# Editing a minibinder against a DUF1850 protein

A glutamate flanked by tryptophans marks the site considered here, a negative charge on an otherwise largely greasy surface. It belongs to our target, a DUF1850 domain-containing protein from Alphaproteobacteria. Every structure and binding outcome below comes from prediction, and none has been measured.

Target sequence: MNVCLLAGVLYTLSWTHSVEKVTWEEDWRVSKGRLVLVEARIQGSGAGMEPGEDAVLKNGFWRWRPKIPPLDRLILTQSYYATDYRLCWLGECHAMSDLAPDAPTVELTACP

Starting minibinder, 82 residues: MTVKEILERNPKVKFENSYVGPEPVEVEAEIKPDSIDPNAKEGDVVLFLVEYKDKDGNVYVFFVEAIVKDGELEVLNARLLQ

A model of the two together, with the target as the first chain:
Amino acid sequence: MNVCLLAGVLYTLSWTHSVEKVTWEEDWRVSKGRLVLVEARIQGSGAGMEPGEDAVLKNGFWRWRPKIPPLDRLILTQSYYATDYRLCWLGECHAMSDLAPDAPTVELTACP
Amino acid sequence: MTVKEILERNPKVKFENSYVGPEPVEVEAEIKPDSIDPNAKEGDVVLFLVEYKDKDGNVYVFFVEAIVKDGELEVLNARLLQ
Repeated sequence: MNVCLLAGVLYTLSWTHSVEKVTWEEDWRVSKGRLVLVEARIQGSGAGMEPGEDAVLKNGFWRWRPKIPPLDRLILTQSYYATDYRLCWLGECHAMSDLAPDAPTVELTACP
Repeated sequence: MTVKEILERNPKVKFENSYVGPEPVEVEAEIKPDSIDPNAKEGDVVLFLVEYKDKDGNVYVFFVEAIVKDGELEVLNARLLQ
């Protein structure tokens, strides 16, 4: 199942880590037809997952700017690590099961 | 210990995979060395790409998030790219 992201819109992908029970958030946007990770955030709950020296603790989350190249796609499924992906944009949040009902996997790409 | 030193010892990482096959299995995948900060060290979270080749010759690329812990990369999430 495909979900495409619109250029000019900021998307927040979130999940709860299945073992540590902390919330992860990632801001994604589209640039030149590819997915760009703008910022990563890890809930600062004392679970021992601390980003490197570039991270800033703000509003209960450690946040930093990851250095990964733009990606053509990102494929999500329920996994050992994350079972509750949500995608938020334009002030609304949606569970992946609502965006792609009856699909075991969701592929995120840039909208044409 | 830095990621560069870790990779010199072992350029592979293991993680639970729900994308390859009908049930979750642990896979061992090759870290793409140009995709990871070589200077990251103990306590740092790193994001990088890995490649896994199965028995049939299919190539899978994953986006991996891990923490540097005890001279190893402990995987925190892995998501399929292809």

The glutamate is target E26, and it faces binder E65 and R79. The binder's fifth strand forms backbone hydrogen bonds with the target, its third and fourth strands cover hydrophobic side chains, and binder residues 15 to 19 lie along the target stretch from I75 to Y81. Each variant is compared with the baseline, meaning the best design so far. All edits are to the binder.

## E65Q

The thing to know about E65Q is that it weakens the predicted interaction. Binder E65, on the fourth strand, rests against target W24, close to the like charge of target E26. Glutamine keeps the tryptophan contact and replaces the repulsion with a hydrogen bond. That looks favorable, so the local contacts do not explain the loss.

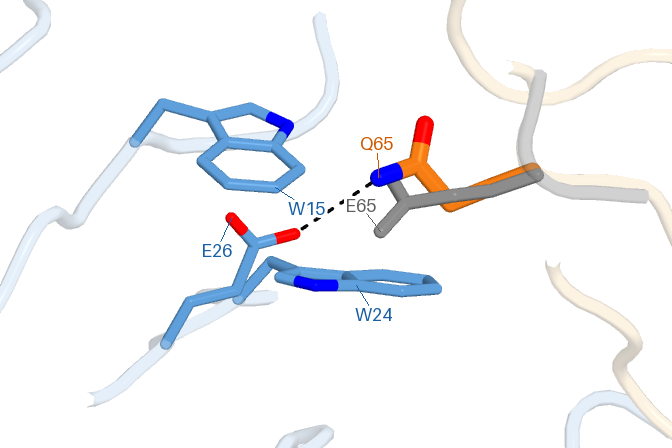
E65Q beside target W15, W24 and E26, with the old side chain gray, the new one orange and target residues blue. Dashes in these pictures mark polar contacts in a single prediction; the description keeps to bonds found in a majority of the models.

## Y19F+L81H

Variant Y19F+L81H has far lower predicted affinity than the baseline. Binder Y19, in a loop, lies against target I75, L76 and T77 and hydrogen-bonds to the backbone there. Binder L81, on the fifth strand, meets target L71 and L74. The variant cannot be placed reliably. Losing the tyrosine hydroxyl or putting a polar ring among leucines could each be responsible.

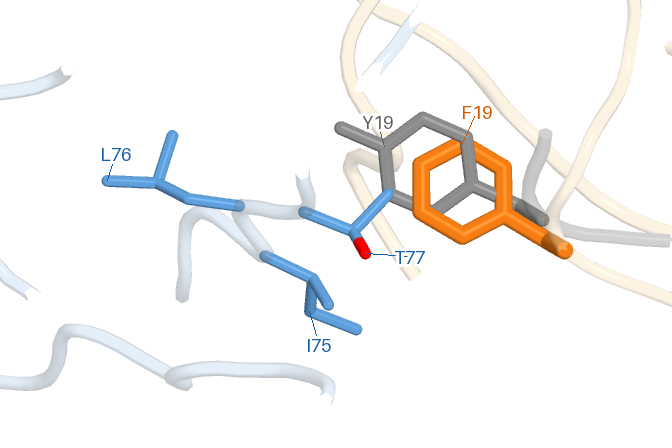
Y19F near target I75, L76 and T77, with the variant laid onto the earlier design's pose.

## V45P

Under V45P, the modelled interface becomes much weaker. Binder V45, on the third strand, nestles against target I42, P51 and W64. With proline the binder sits differently, and this position meets target V19 instead. Proline lacks a backbone NH and restricts the chain, so it may distort the strand.

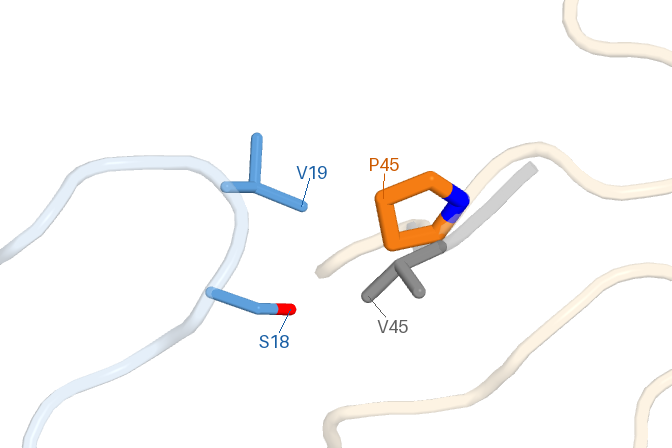
V45P near target S18 and V19, with the old binder laid onto the new pose.

## E65D

The point about E65D is that it strengthens the predicted interaction. Aspartate, one carbon shorter, still touches target W24 and remains near target E26. Elsewhere, binder K41 gains a salt bridge to target E53 and binder I67 reaches target M49, while binder V45 loses target P51. The shorter acid may let the surfaces settle together better. E65D joins the baseline.

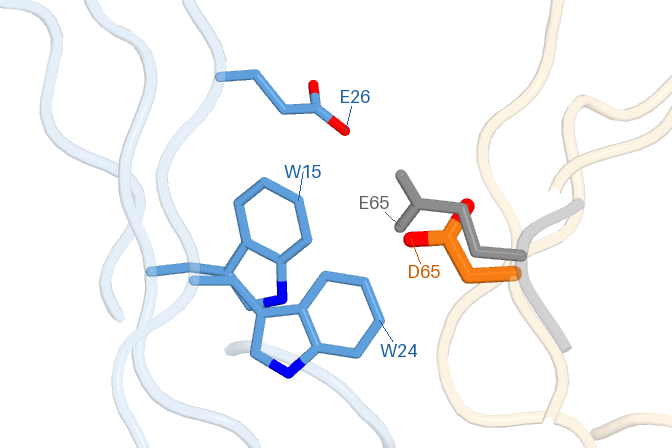
E65D beside target W15, W24 and E26.

## K41E+L81W

For K41E+L81W, computed affinity falls far below the baseline, and no dependable bound arrangement emerges. The first edit reverses the loop charge that pairs with target E53. The second puts a bulky ring where leucine fits against target L71 and L74. Repulsion and crowding are both plausible, and this pair cannot separate them.

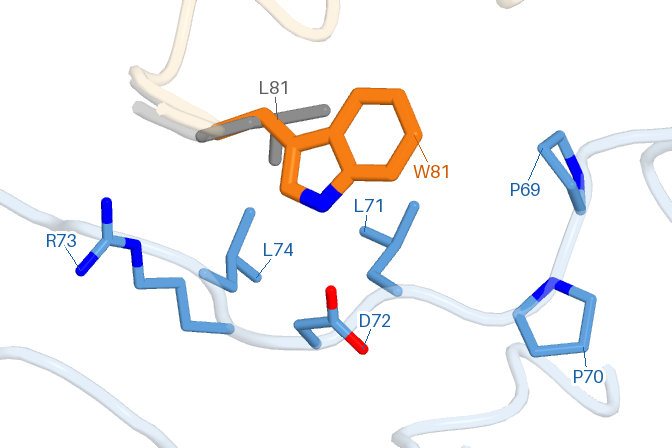
L81W with target residues P69 through L74.

## K41H

Under K41H, the interface is expected to be about as strong as before. The salt bridge to target E53 disappears, and histidine finds no lasting contact in its place. That bridge therefore seems to contribute little, as is common for charge pairs exposed to water. The baseline keeps K41.

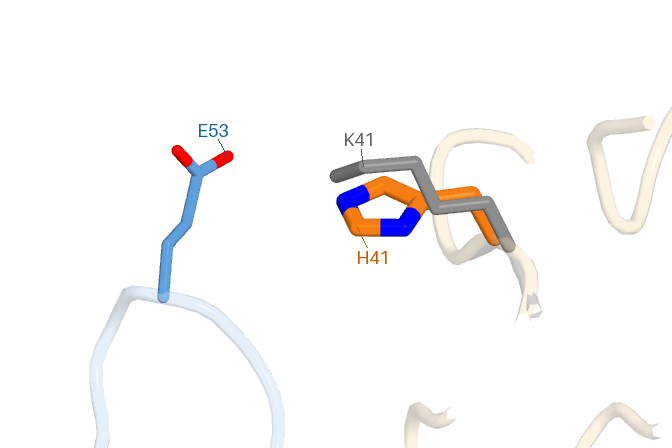
K41H and target E53.

## S18D

What matters about S18D is that it strengthens predicted binding. Binder S18, in the loop, rests against target S79. Aspartate keeps that contact and adds a hydrogen bond to the backbone of target Y80. A short carboxylate is a good acceptor for a backbone NH, which probably explains the gain. S18D is carried forward alongside E65D.

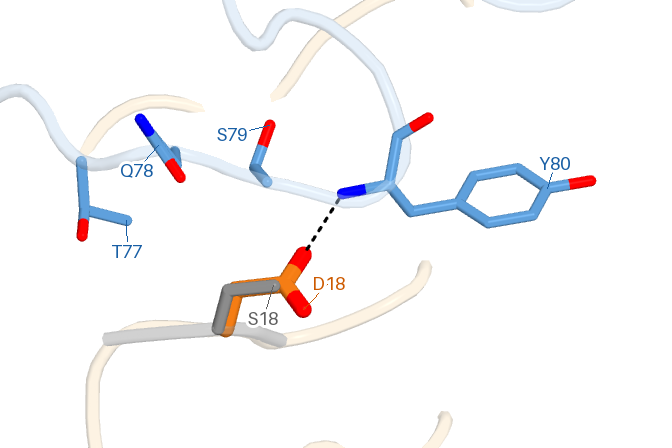
S18D beside target T77, Q78, S79 and Y80.

## L76K+L80M

Variant L76K+L80M has higher predicted affinity than the baseline. Both edits lie on the fifth strand. Lysine preserves the leucine's backbone hydrogen bond to target H17 and its packing against target H17, W24 and M49, then adds a salt bridge to target E20. Binder E74 also comes near that acid. Methionine at binder position 80 keeps the same backbone pairing and packing with target I75.

Lysine's greasy stem and charged tip offer a plausible explanation, although neither edit is tested alone. Both enter the baseline.

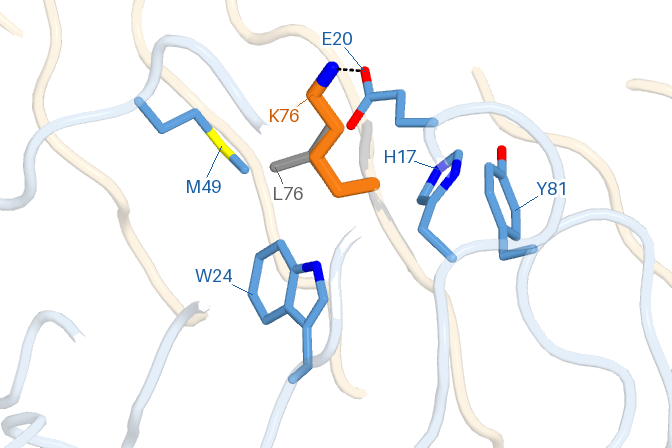
L76K among target H17, E20, W24, M49 and Y81.

## D18Y

Under D18Y, the computed interface becomes much weaker. Tyrosine touches target T77 and S79 but gives up the hydrogen bond to the target Y80 backbone. Binder E16 also loses target Y80, and binder V45 loses target I42. The large ring seems to disturb the fit while removing a useful polar contact.

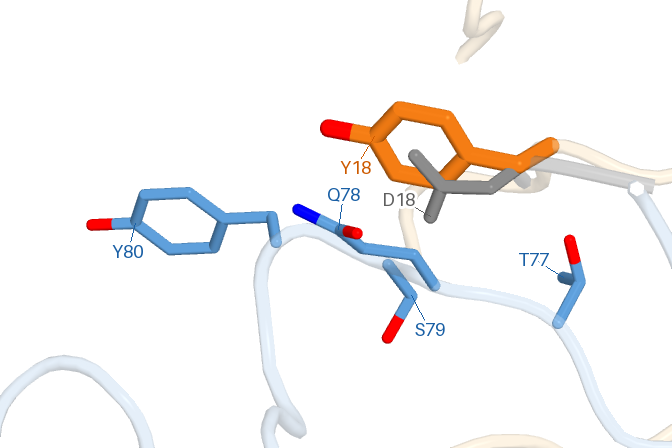
D18Y beside target T77, Q78, S79 and Y80.

## L81M

The thing to know about L81M is that it weakens the modelled interaction. Leucine contacts both target L71 and L74, whereas methionine holds only the first. Binder F63 gains target L71, and binder K76 stops packing against target H17. A longer, unbranched side chain may fit this patch less well despite being hydrophobic.

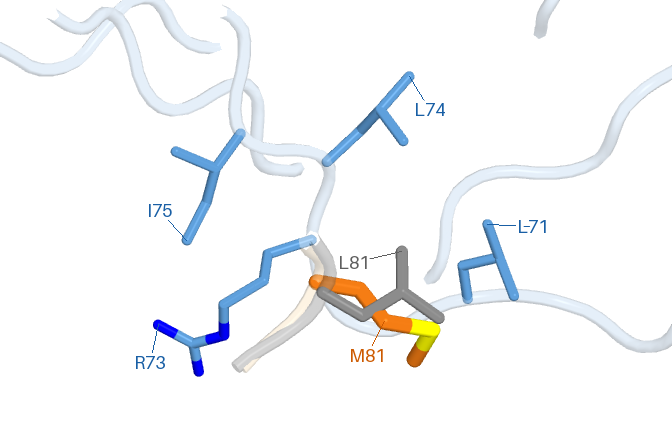
L81M near target L71, R73, L74 and I75.

## D65G+R79Q

For D65G+R79Q, predicted affinity is far lower than for the baseline, and the binder has no trustworthy placement. Binder R79, on the fifth strand, normally lies across target W15, L74, L76 and Y85 and forms a salt bridge with target E26. Glutamine has neither that reach nor that charge. Glycine removes the side chain touching target W24 and may loosen the fourth strand. Either edit could account for the loss.

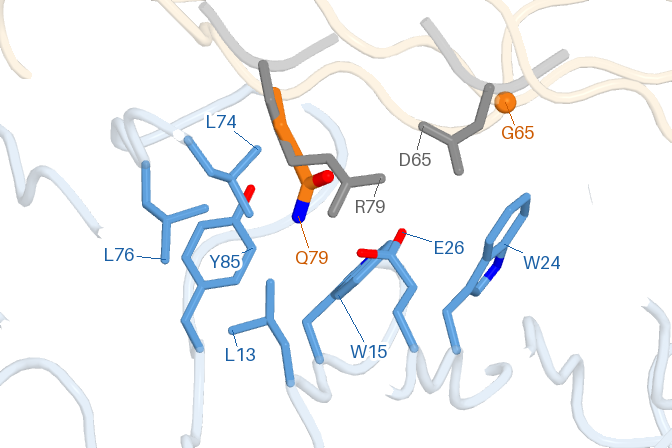
D65G+R79Q with target L13, W15, W24, E26, L74, L76 and Y85.

## Y19T+N77L

Under Y19T+N77L, the interface is predicted to weaken greatly. Threonine retains only packing against target T77, losing both of the tyrosine's hydrogen bonds. On the fifth strand, leucine still touches target W15 and Y81 but cannot reproduce the asparagine's hydrogen bond to target Y85. Binder E16 and R79 shed aromatic contacts too. Lost polar bonds at either edited position may contribute.

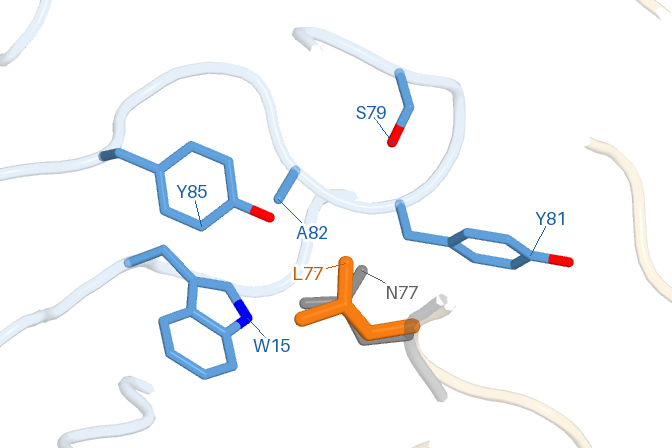
N77L among target W15, S79, Y81, A82 and Y85.

## R79Y

The point about R79Y is that it sharply weakens predicted binding. No reliable complex is found, so there are no new contacts to inspect. Tyrosine could in principle pack against the surrounding rings and leucines, but it cannot form a salt bridge with target E26. This single edit suggests that arginine's charge, its flexible reach or both are important here.

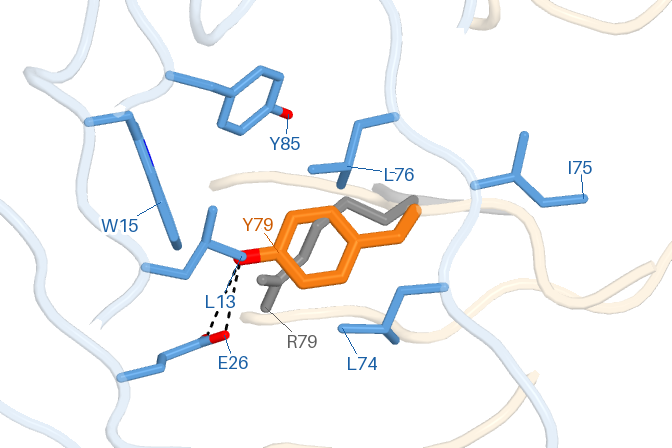
R79Y with target L13, W15, E26, L74, I75, L76 and Y85.

## D18M

Variant D18M has much lower computed affinity than the baseline. Methionine only grazes target T77 and S79, and the bond to the target Y80 backbone is gone. Farther away, binder K76 loses its backbone hydrogen bond to target H17. Together with D18Y, this suggests that the loop needs a small polar side chain at this position.

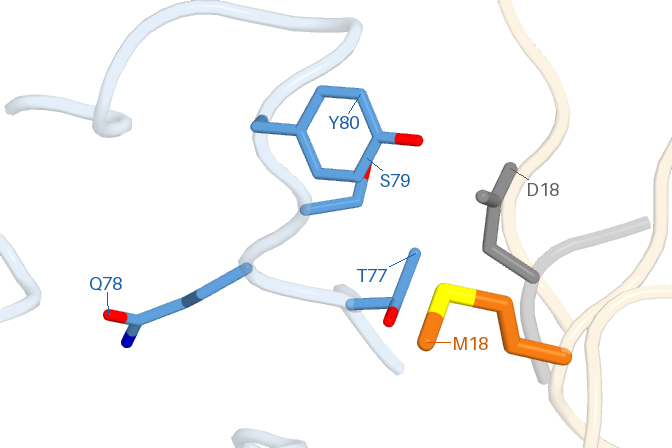
D18M beside target T77, Q78, S79 and Y80.

## Y19Q+E74Q

Under Y19Q+E74Q, the modelled interface becomes far weaker. Binder Q19 keeps a hydrogen bond to target I75 and still touches target T77, but loses the second hydrogen bond and the packing against target I75 and L76. On the fifth strand, E74Q removes a like charge near target E20 and leaves no persistent contact. The missing ring is the likelier cause, though it is not isolated.

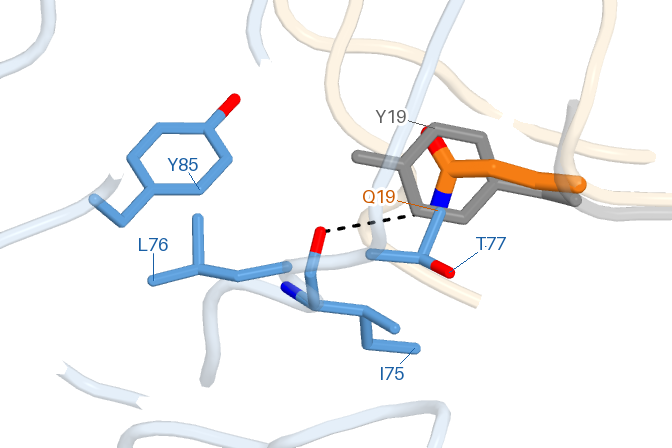
Y19Q near target I75, L76, T77 and Y85.

## L81T

What matters about L81T is that it leaves the predicted interaction about where it is. Threonine only brushes target L71, R73 and L74, while binder L49 gains contacts with target P69 and L71. Those may compensate for the smaller side chain. Reduced packing against target L74 is thus unlikely to explain the L81M result by itself. The baseline keeps L81.

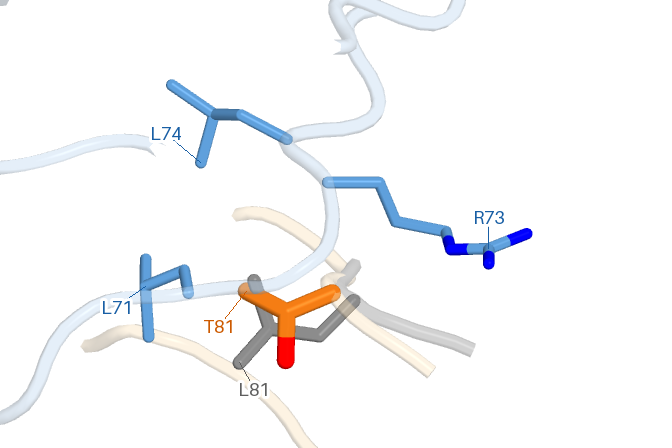
L81T near target L71, R73 and L74.

## E16D+N77R

For E16D+N77R, expected affinity is far below the baseline. Binder E16, on the first strand, lies against target Y80 and Y81 and makes a backbone hydrogen bond to the latter. Aspartate keeps none of this. Binder R77 gains a salt bridge to target E26 but loses the hydrogen bond to target Y85 and the contact with target Y81. Binder D18 also lets go of the target. The new bridge apparently cannot offset a looser grip on this target loop.

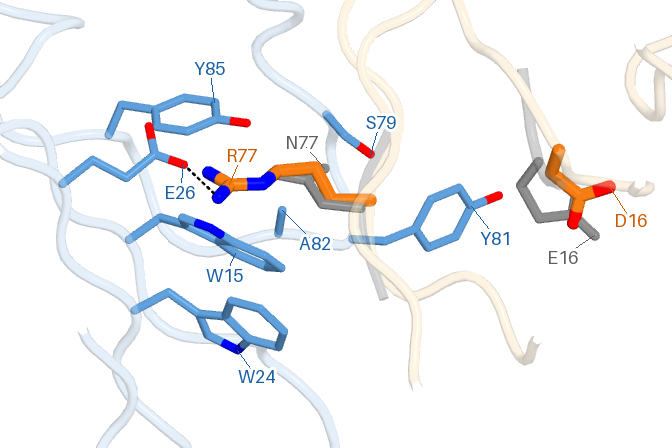
E16D+N77R with target W15, W24, E26, S79, Y81, A82 and Y85.

## N17V+D18S

Under N17V+D18S, the predicted interface becomes much weaker, with no convincing docked arrangement. Restoring serine at binder position 18 presumably costs the bond to target Y80, yet earlier designs dock with serine there. Binder N17, on the first strand, has no consistent target contact, so valine may act through the binder's own shape. The contacts do not explain the size of this loss.

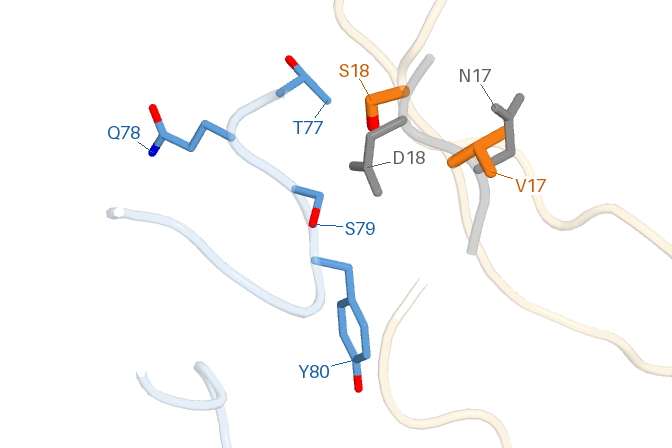
N17V+D18S near target T77, Q78, S79 and Y80, with the variant laid onto the earlier design's pose.

## The final design and what the target wants

The best design overall is S18D+E65D+L76K+L80M. It is predicted to bind far better than the starting design, and its interface is modelled with confidence.

Final sequence: MTVKEILERNPKVKFENDYVGPEPVEVEAEIKPDSIDPNAKEGDVVLFLVEYKDKDGNVYVFFVDAIVKDGELEVKNARMLQ

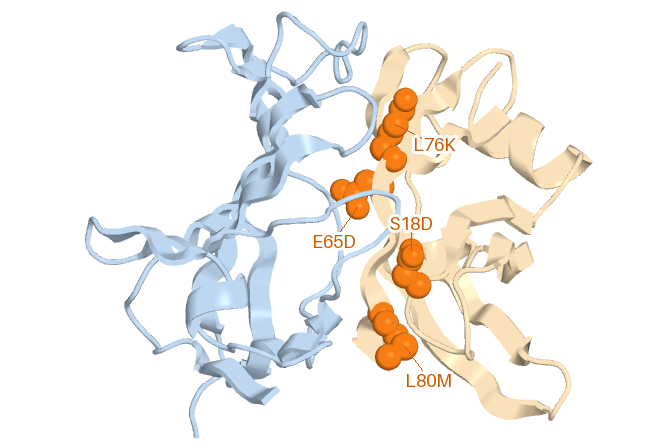
The whole final complex, with the target pale blue, the binder pale orange and the side chains of S18D+E65D+L76K+L80M as orange spheres.

The predictions favor a fifth strand that combines backbone hydrogen bonds with long, positive side chains. Binder R79 crosses hydrophobic residues to reach target E26, and binder K76, introduced together with M80, does likewise for target E20. Between them, binder N77 hydrogen-bonds to target Y85. On the neighboring strand, binder position 65 does best with aspartate, despite the nearby like charge.

Along the target stretch from I75 to Y81, the predictions favor partners for the backbone: a short acid at binder position 18 and, judging from paired edits only, tyrosine at 19 and glutamate at 16. Binder V45, L47 and F63 supply hydrophobic cover. Binder position 81 accepts leucine or threonine, and position 41 accepts lysine or histidine.

The models disfavor proline at binder position 45, bulky side chains at 18, glutamine at 65, methionine at 81 and the replacements tried for R79. They also caution against judging an edit by one contact, since a new hydrogen bond or salt bridge can accompany weaker predicted binding.